# A minibinder at the proline loop of a Streptomyces glyoxalase

A proline sits in a surface loop of the target, a glyoxalase from Streptomyces. Nearby lie a largely nonpolar strand, a pair of glutamates and a helix bearing both charges.

Target sequence: MTILKTYARLWSDDLDRALPLLEELTGEQPHLRMAFEEVALAAIGDFLVIAGPAEERARYGHGSATVVVDDLDALLTTLAYAGAVITTPATPGPTGRFLYARHADGTEIEYVEWTPELVRRIIRP

Starting binder sequence: SSEEKVKDTLKKVKKFFKKNFGVSDDDADELTKLMKEYREDQSEKNEKKMEKQAEKIAKKIDPSKVDQFFILFKANVDWVLQVN

A model of the two together, with the target as the first chain:
Amino acid sequence: MTILKTYARLWSDDLDRALPLLEELTGEQPHLRMAFEEVALAAIGDFLVIAGPAEERARYGHGSATVVVDDLDALLTTLAYAGAVITTPATPGPTGRFLYARHADGTEIEYVEWTPELVRRIIRP
Amino acid sequence: SSEEKVKDTLKKVKKFFKKNFGVSDDDADELTKLMKEYREDQSEKNEKKMEKQAEKIAKKIDPSKVDQFFILFKANVDWVLQVN
């Protein structure tokens, strides 16, 4: 099991207001930008911007990062040995499977196994 | 039930493509119908029907989003197939 990408989560009212600074700091354009449920998401450099009305983005405020892995089932085994609690079970979604886990220290992380096509596009272009 | 979960997922997939790519209601309905048919019978014929509908949609959306559209189309097919 390998971590392919780690995103620091950022919160905003509006992607178009948040992105210009991140574009300047990273020297990149977003490599993934989409709406998901009631929020807009943009992945740029090592940042994931979650944007929308405060009530809507607060639903994601419990997770401090999004971590892309190549094998979510192997990750579950490692998390179990480390005493982590699965707070959202492995669930399929629009980019692949995801789960949330709270580590023994209280840190909560979204772990995602992207589809092979998305890995090729973003991780191994 | 699994059938209800599939219906709910197809509604989410329809909303996803309409919101992210501006896909028309009729085109998104046809795409999700074909995803359901492919889930029920994963034949080459049904796969090709679904892919042809995706290609039709791709010609109508913002050209700068076409590459992302096909990547997420394939991911959403997998989403539909994995619903239990």

That proline is Pro94, and the 84-residue binder meets the surface around it with helices 1 and 4. Every structure and every effect on binding described here is computed rather than measured. Each variant is made from, and compared with, the best design so far, called the incumbent.

## I71Y and N76I

The binder's Ile71 rests against Glu117, Leu118 and Arg121 of the target helix, while its Asn76 touches Pro94. This pair of replacements, applied to the starting design, yields a binder predicted to be looser. The variant cannot be placed reliably on the target. Tyrosine may be too bulky, or isoleucine ill suited to the loop, but the two effects cannot be separated.

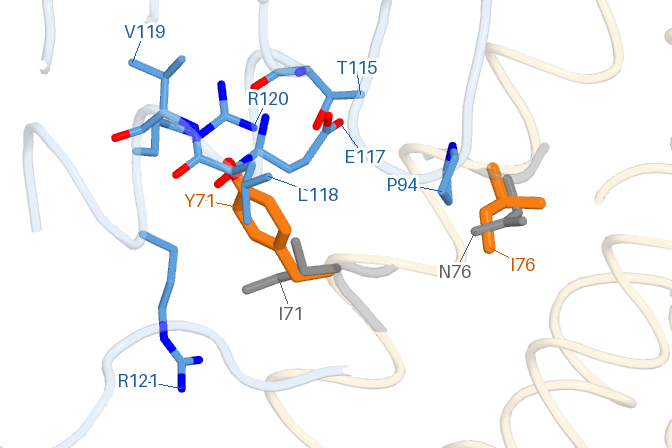
I71Y and N76I overlaid on the earlier pose, with old side chains gray, new ones orange and target residues, including Pro94 and Leu118, blue. The close-ups each come from a single predicted structure, whose polar contacts are dashed; a bond that most other predictions lack is treated as absent in the text.

## F16H

Phe16, in binder helix 1, lies against the target's Met34 and Pro94. With F16H, the modelled association seems to deteriorate. No dependable arrangement of the complex emerges. A polar imidazole is probably a poor partner for these nonpolar side chains.

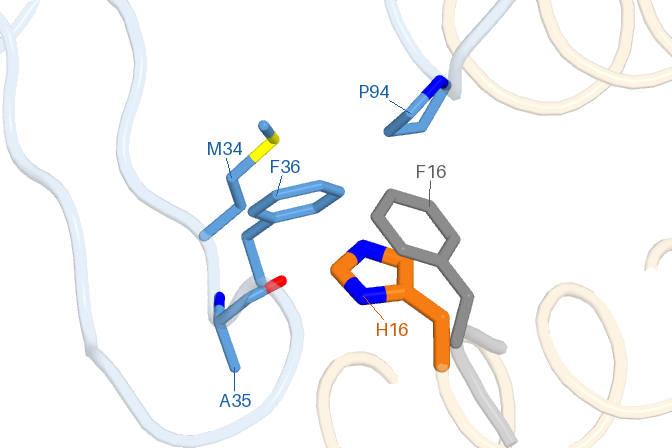
F16H overlaid on the earlier pose, near target Met34, Phe36 and Pro94.

## D67K and I71M

The binder's Asp67 forms a salt bridge with target Arg121, which Ile71 also touches. Under these replacements, predicted affinity goes down, and the binding geometry becomes uncertain. Lysine would bring a positive charge toward the arginine, although flexible methionine may also fit less well than isoleucine.

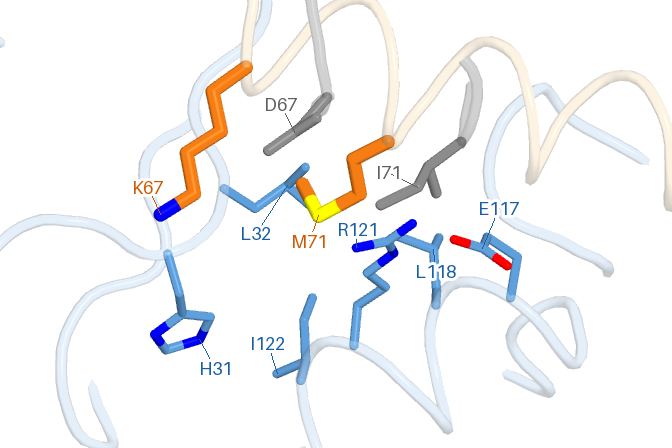
D67K and I71M beside target Glu117, Leu118 and Arg121.

## V23A and K65Q

Neither Val23, in a binder loop, nor Lys65, in helix 4, keeps any steady hold on the target. The thing to know about this pair is that it greatly strengthens the predicted interaction, and the variant becomes the incumbent. The new residues also stay off the target, but binder Lys12 gains a salt bridge with target Glu37. The effect is presumably indirect, and the contacts do not reveal which replacement causes it.

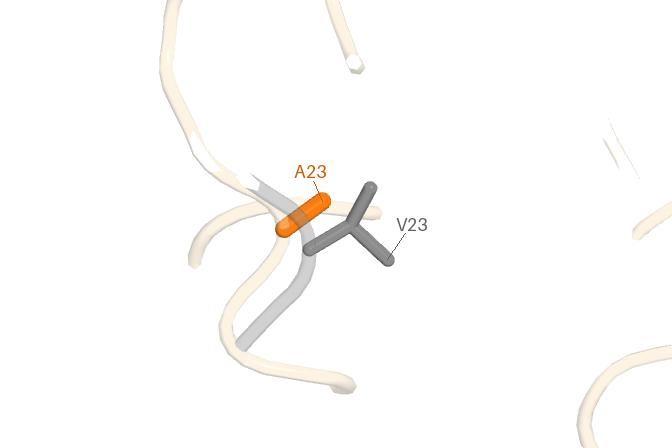
V23A, with no target residue near enough to be drawn.

## N20F and K74N

Asn20 of binder helix 1 sits against target Met34 and Ala35 and hydrogen-bonds to the latter's backbone. Binder Lys74 only grazes target Glu117. What these replacements do to predicted binding is weaken it severely. The complex has no trustworthy geometry. Phenylalanine cannot supply the asparagine's hydrogen bond, a plausible cause, though K74N may contribute.

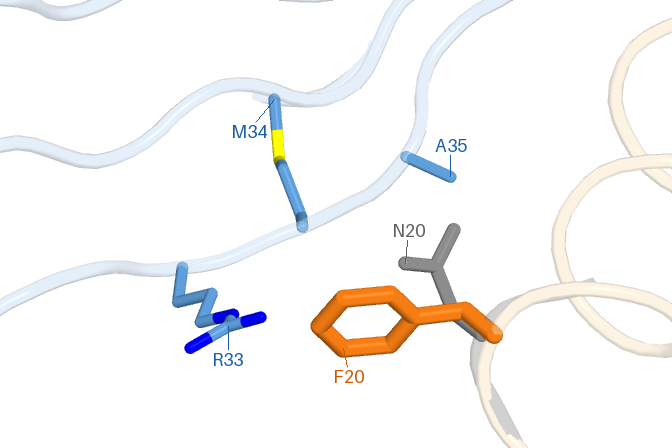
N20F overlaid on the earlier pose, beside target Arg33, Met34 and Ala35.

## K19L and A75N

The binder's Lys19 touches target Ala35, hydrogen-bonds to the Glu37 backbone and pairs with Glu38. Binder Ala75 brushes the proline loop and target Thr115. Should the binder carry both replacements, its affinity is expected to fall. Leu19 keeps only the Ala35 contact. Asn75 adds hydrogen bonds to Thr115 and the Pro94 backbone, while binder Ile71 loses target Leu118. The new bonds apparently fail to repay these losses.

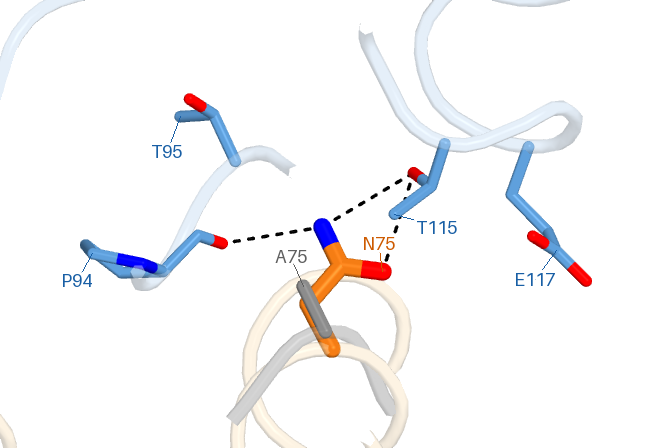
A75N among target Pro94, Thr95 and Thr115.

## K12I and N76L

Binder Lys12 pairs with target Glu37, and binder Asn76 lightly touches Pro94. These replacements, applied to the incumbent, yield a looser binder in the prediction. Leu76 settles against the proline, but binder Phe16 loses its contact there, and Ile12 merely skims target Phe36 and Glu37. The missing salt bridge may outweigh the added nonpolar contact.

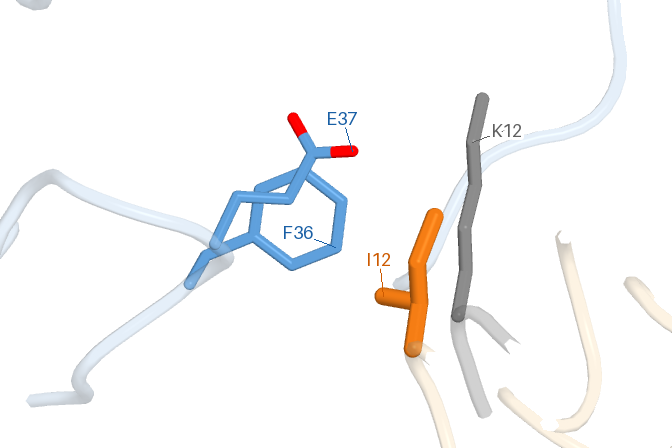
K12I next to target Phe36 and Glu37.

## Q82I

Gln82, near the end of binder helix 4, leans on target Pro92. With Q82I, the computed association seems to deteriorate sharply, and the binder's position is left in doubt. Isoleucine branches close to the backbone and lacks a polar tip, so it may suit this edge of the site less well than the longer glutamine.

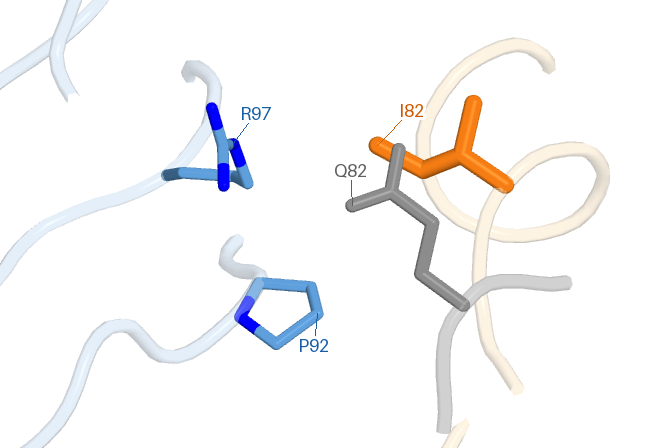
Q82I near target Pro92 and Arg97.

## F16V and D78N

The binder's Phe16 spans target Met34 and Pro94, while its Asp78 just reaches target Thr115. Under these replacements, predicted affinity goes up, and both are carried forward.

Val16 now meets target Phe36, and Asn78 remains peripheral. Binder Ala75 closes on target Thr95 and binder Asn76 hydrogen-bonds to the Pro94 backbone, although binder Lys15 gives up its salt bridge with target Glu38. A smaller residue that, unlike histidine, stays nonpolar may let helix 4 seat better. Removing the charge at position 78 could matter as much.

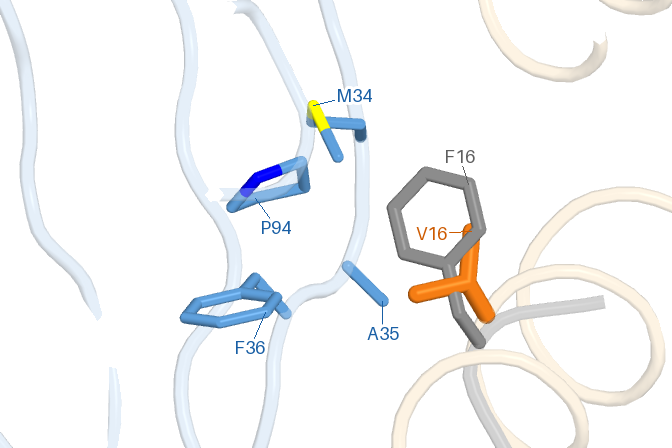
F16V among target Met34, Phe36 and Pro94.

## K19R and N78D

Binder Lys19 engages target Ala35, Glu37 and Glu38, and binder Asn78, here returned to aspartate, grazes target Thr115. The thing to know about this pair is that it greatly weakens the modelled interaction. Arg19 retains the packing and backbone hydrogen bond but cedes Glu38 to binder Lys15, and Asp78 has no lasting contact. These modest shifts hardly explain so large a loss, though it is consistent with a preference for a neutral residue at position 78.

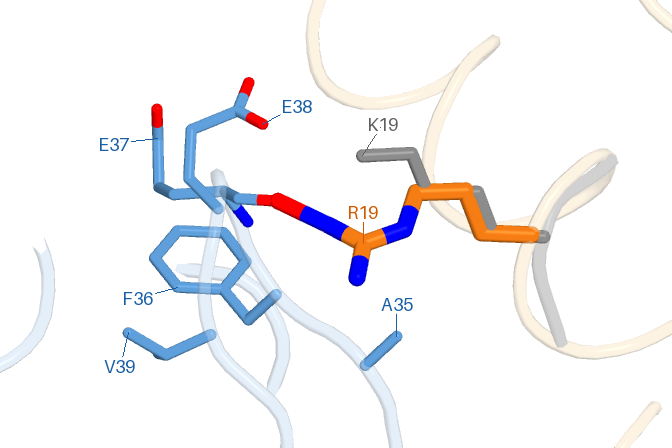
K19R beside target Ala35, Glu37 and Glu38.

## D67E and K74I

On binder helix 4, Asp67 pairs with target Arg121 and Lys74 lies along target Glu117. What these replacements do to predicted binding is leave it about as it is, so the incumbent stays. Glu67 touches Arg121 without a salt bridge, and Ile74 still meets Glu117. Simple packing seems to suffice here, unless opposing effects cancel.

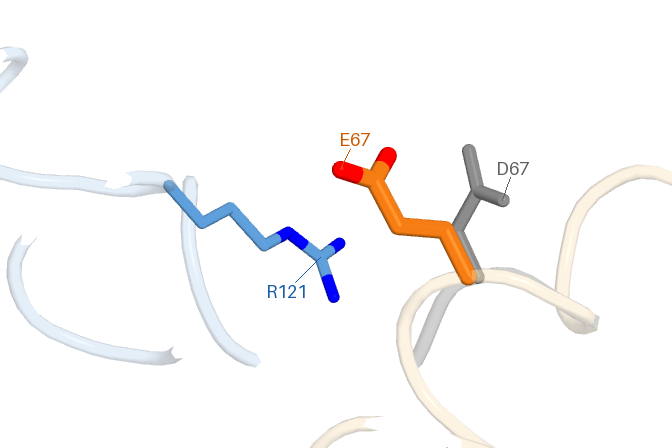
D67E facing target Arg121.

## K19Y and N76F

The binder's Lys19 and Asn76 both hydrogen-bond to the target backbone, at Glu37 and Pro94 respectively. Should the binder carry aromatic rings at both positions, its affinity is predicted to fall steeply. No reliable binding mode is found. Lost polar contacts and crowding by the rings are both plausible causes.

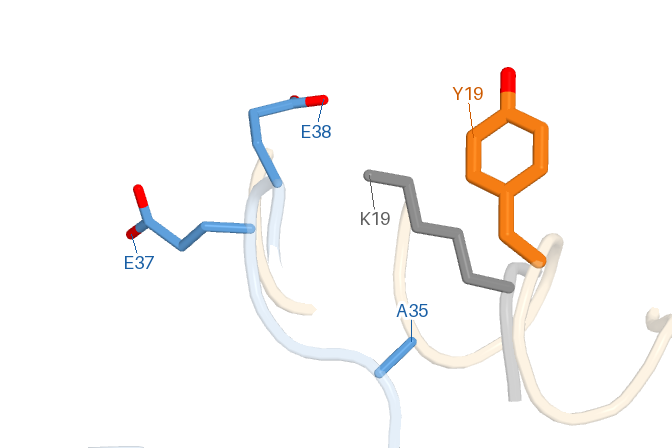
K19Y overlaid on the earlier pose, near target Ala35, Glu37 and Glu38.

## A75G and W79M

Binder Ala75 touches target Thr95. Binder Trp79 covers target Phe36, Pro92, Gly93 and Pro94 and hydrogen-bonds to the Pro92 backbone. These replacements, applied together, yield a binder computed to be far looser, and its placement is uncertain. Methionine offers neither the flat face that suits proline rings nor the indole's hydrogen-bond donor, and glycine may destabilize the helix. Either could account for the loss.

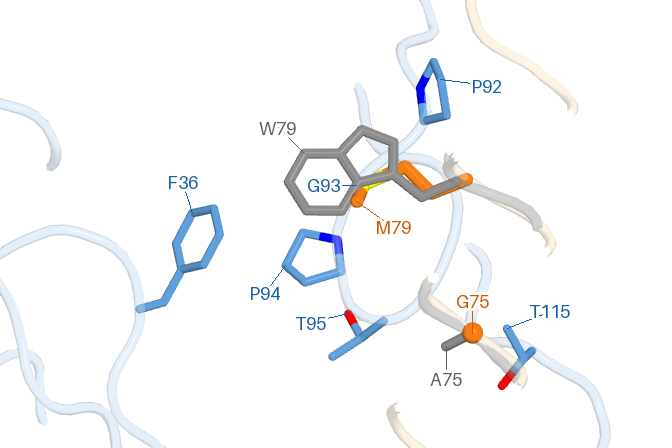
A75G and W79M overlaid on the earlier pose, by target Phe36, Pro92, Pro94 and Thr95.

## Q68M

Gln68, in binder helix 4, hydrogen-bonds to the backbone of target Arg33. With Q68M, the predicted association seems to improve greatly, and this variant becomes the incumbent.

Met68 fits against target Leu32, Leu118 and Arg121, bridging strand and helix. Target Glu117 also gains packing from binder Ile71 and a salt bridge from binder Lys74. A flexible nonpolar chain between two leucines is probably worth more than the former hydrogen bond, for which water competes.

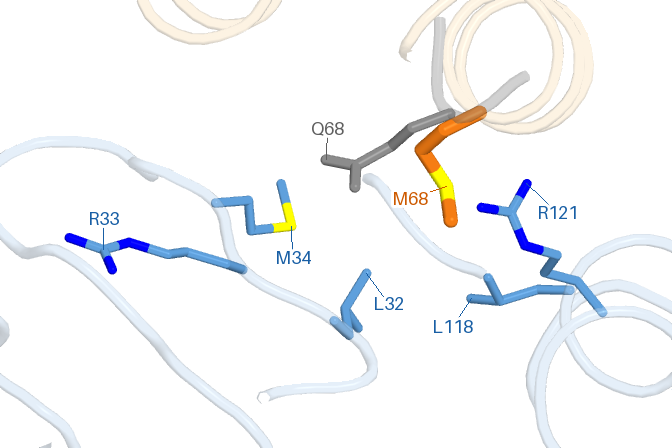
Q68M among target Leu32, Leu118 and Arg121.

## T32V and I71V

Thr32, in binder helix 2, has no persistent target contact, whereas binder Ile71 meets target Glu117, Leu118 and Arg121. Under these replacements, computed affinity holds roughly steady, and neither is kept. Val32 stays off the target, and Val71 loses only Arg121, suggesting that this contact is dispensable.

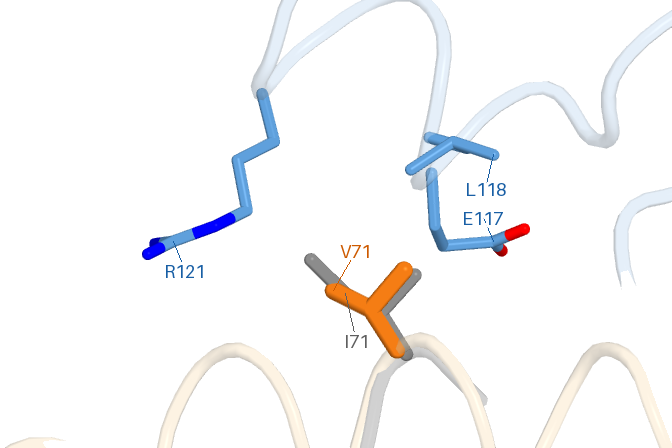
I71V beside target Glu117, Leu118 and Arg121.

## K74A

Binder Lys74 now both lies against target Glu117 and pairs with its charge. The thing to know about K74A is that it weakens the predicted interaction. Alanine makes no sustained contact. Since isoleucine is tolerated in an earlier variant, lost reach may matter as well as lost charge.

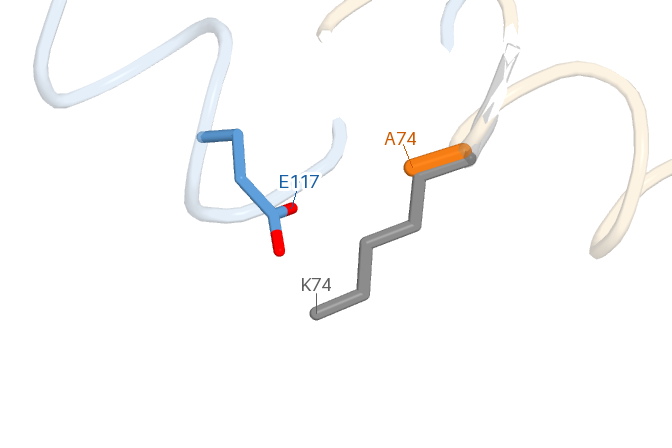
K74A opposite target Glu117.

## K15R and M68W

The binder's Lys15 scarcely reaches target Glu38, and its Met68 sits among target Leu32, Leu118 and Arg121. What these replacements do to modelled binding is leave it essentially unchanged, so the incumbent stands. Trp68 adds target Met34, which binder Leu72 now also touches, and binder Arg15 and Lys19 both pair with Glu38. Binder Ile71, however, loses target Glu117. The site appears to accommodate a larger nonpolar residue, but the extra contacts bring no net gain.

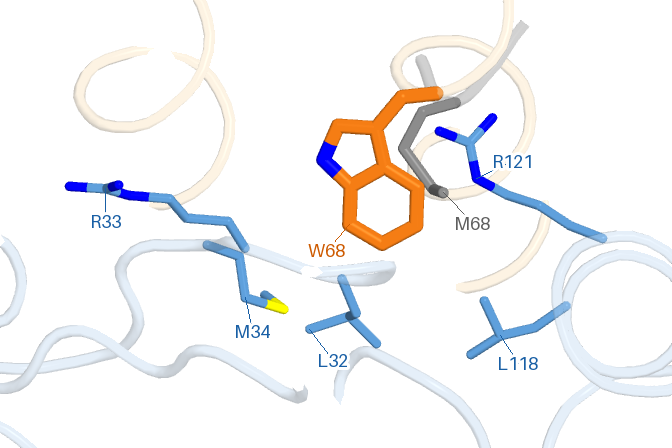
M68W among target Leu32, Met34, Leu118 and Arg121.

## The resulting design

The best design overall carries F16V, V23A, K65Q, Q68M and D78N. It is predicted to bind far better than the start, and its interface is modelled with confidence.

Final binder sequence: SSEEKVKDTLKKVKKVFKKNFGASDDDADELTKLMKEYREDQSEKNEKKMEKQAEKIAKKIDPSQVDMFFILFKANVNWVLQVN

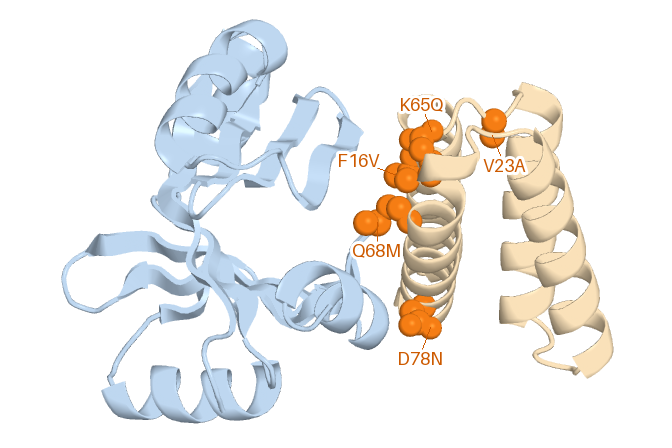
The final complex, with the target pale blue, the binder pale orange and side chains that differ from the start as orange spheres.

## What this target wants from a binder

On binder helix 4, the predictions favor a sizeable nonpolar residue at position 68, between target Leu32 and Leu118. Methionine there is the one gain traced to a single replacement. They also favor isoleucine or valine at 71, a side chain at 74 that reaches target Glu117, such as lysine, and glutamine over isoleucine at 82. The binder's Ala75, Asn76 and Trp79 hold the proline loop, with neutral Asn78 alongside, although the evidence for these comes from paired replacements.

On binder helix 1, the favored arrangement is a nonpolar residue at 16, an asparagine at 20 that bonds to the strand backbone, and lysines at 12 and 19 facing the target's acidic loop.

The predictions disfavor histidine at binder position 16 and alanine at 74. Less certainly, they argue against aromatic rings at 19, 20, 71 and 76, nonpolar substitutes for Lys12, Lys19 or Asn76, and a positive charge at 67 opposite target Arg121. Positions outside the interface also deserve attention, since Ala23 and Gln65 together bring a large predicted gain without steady target contact.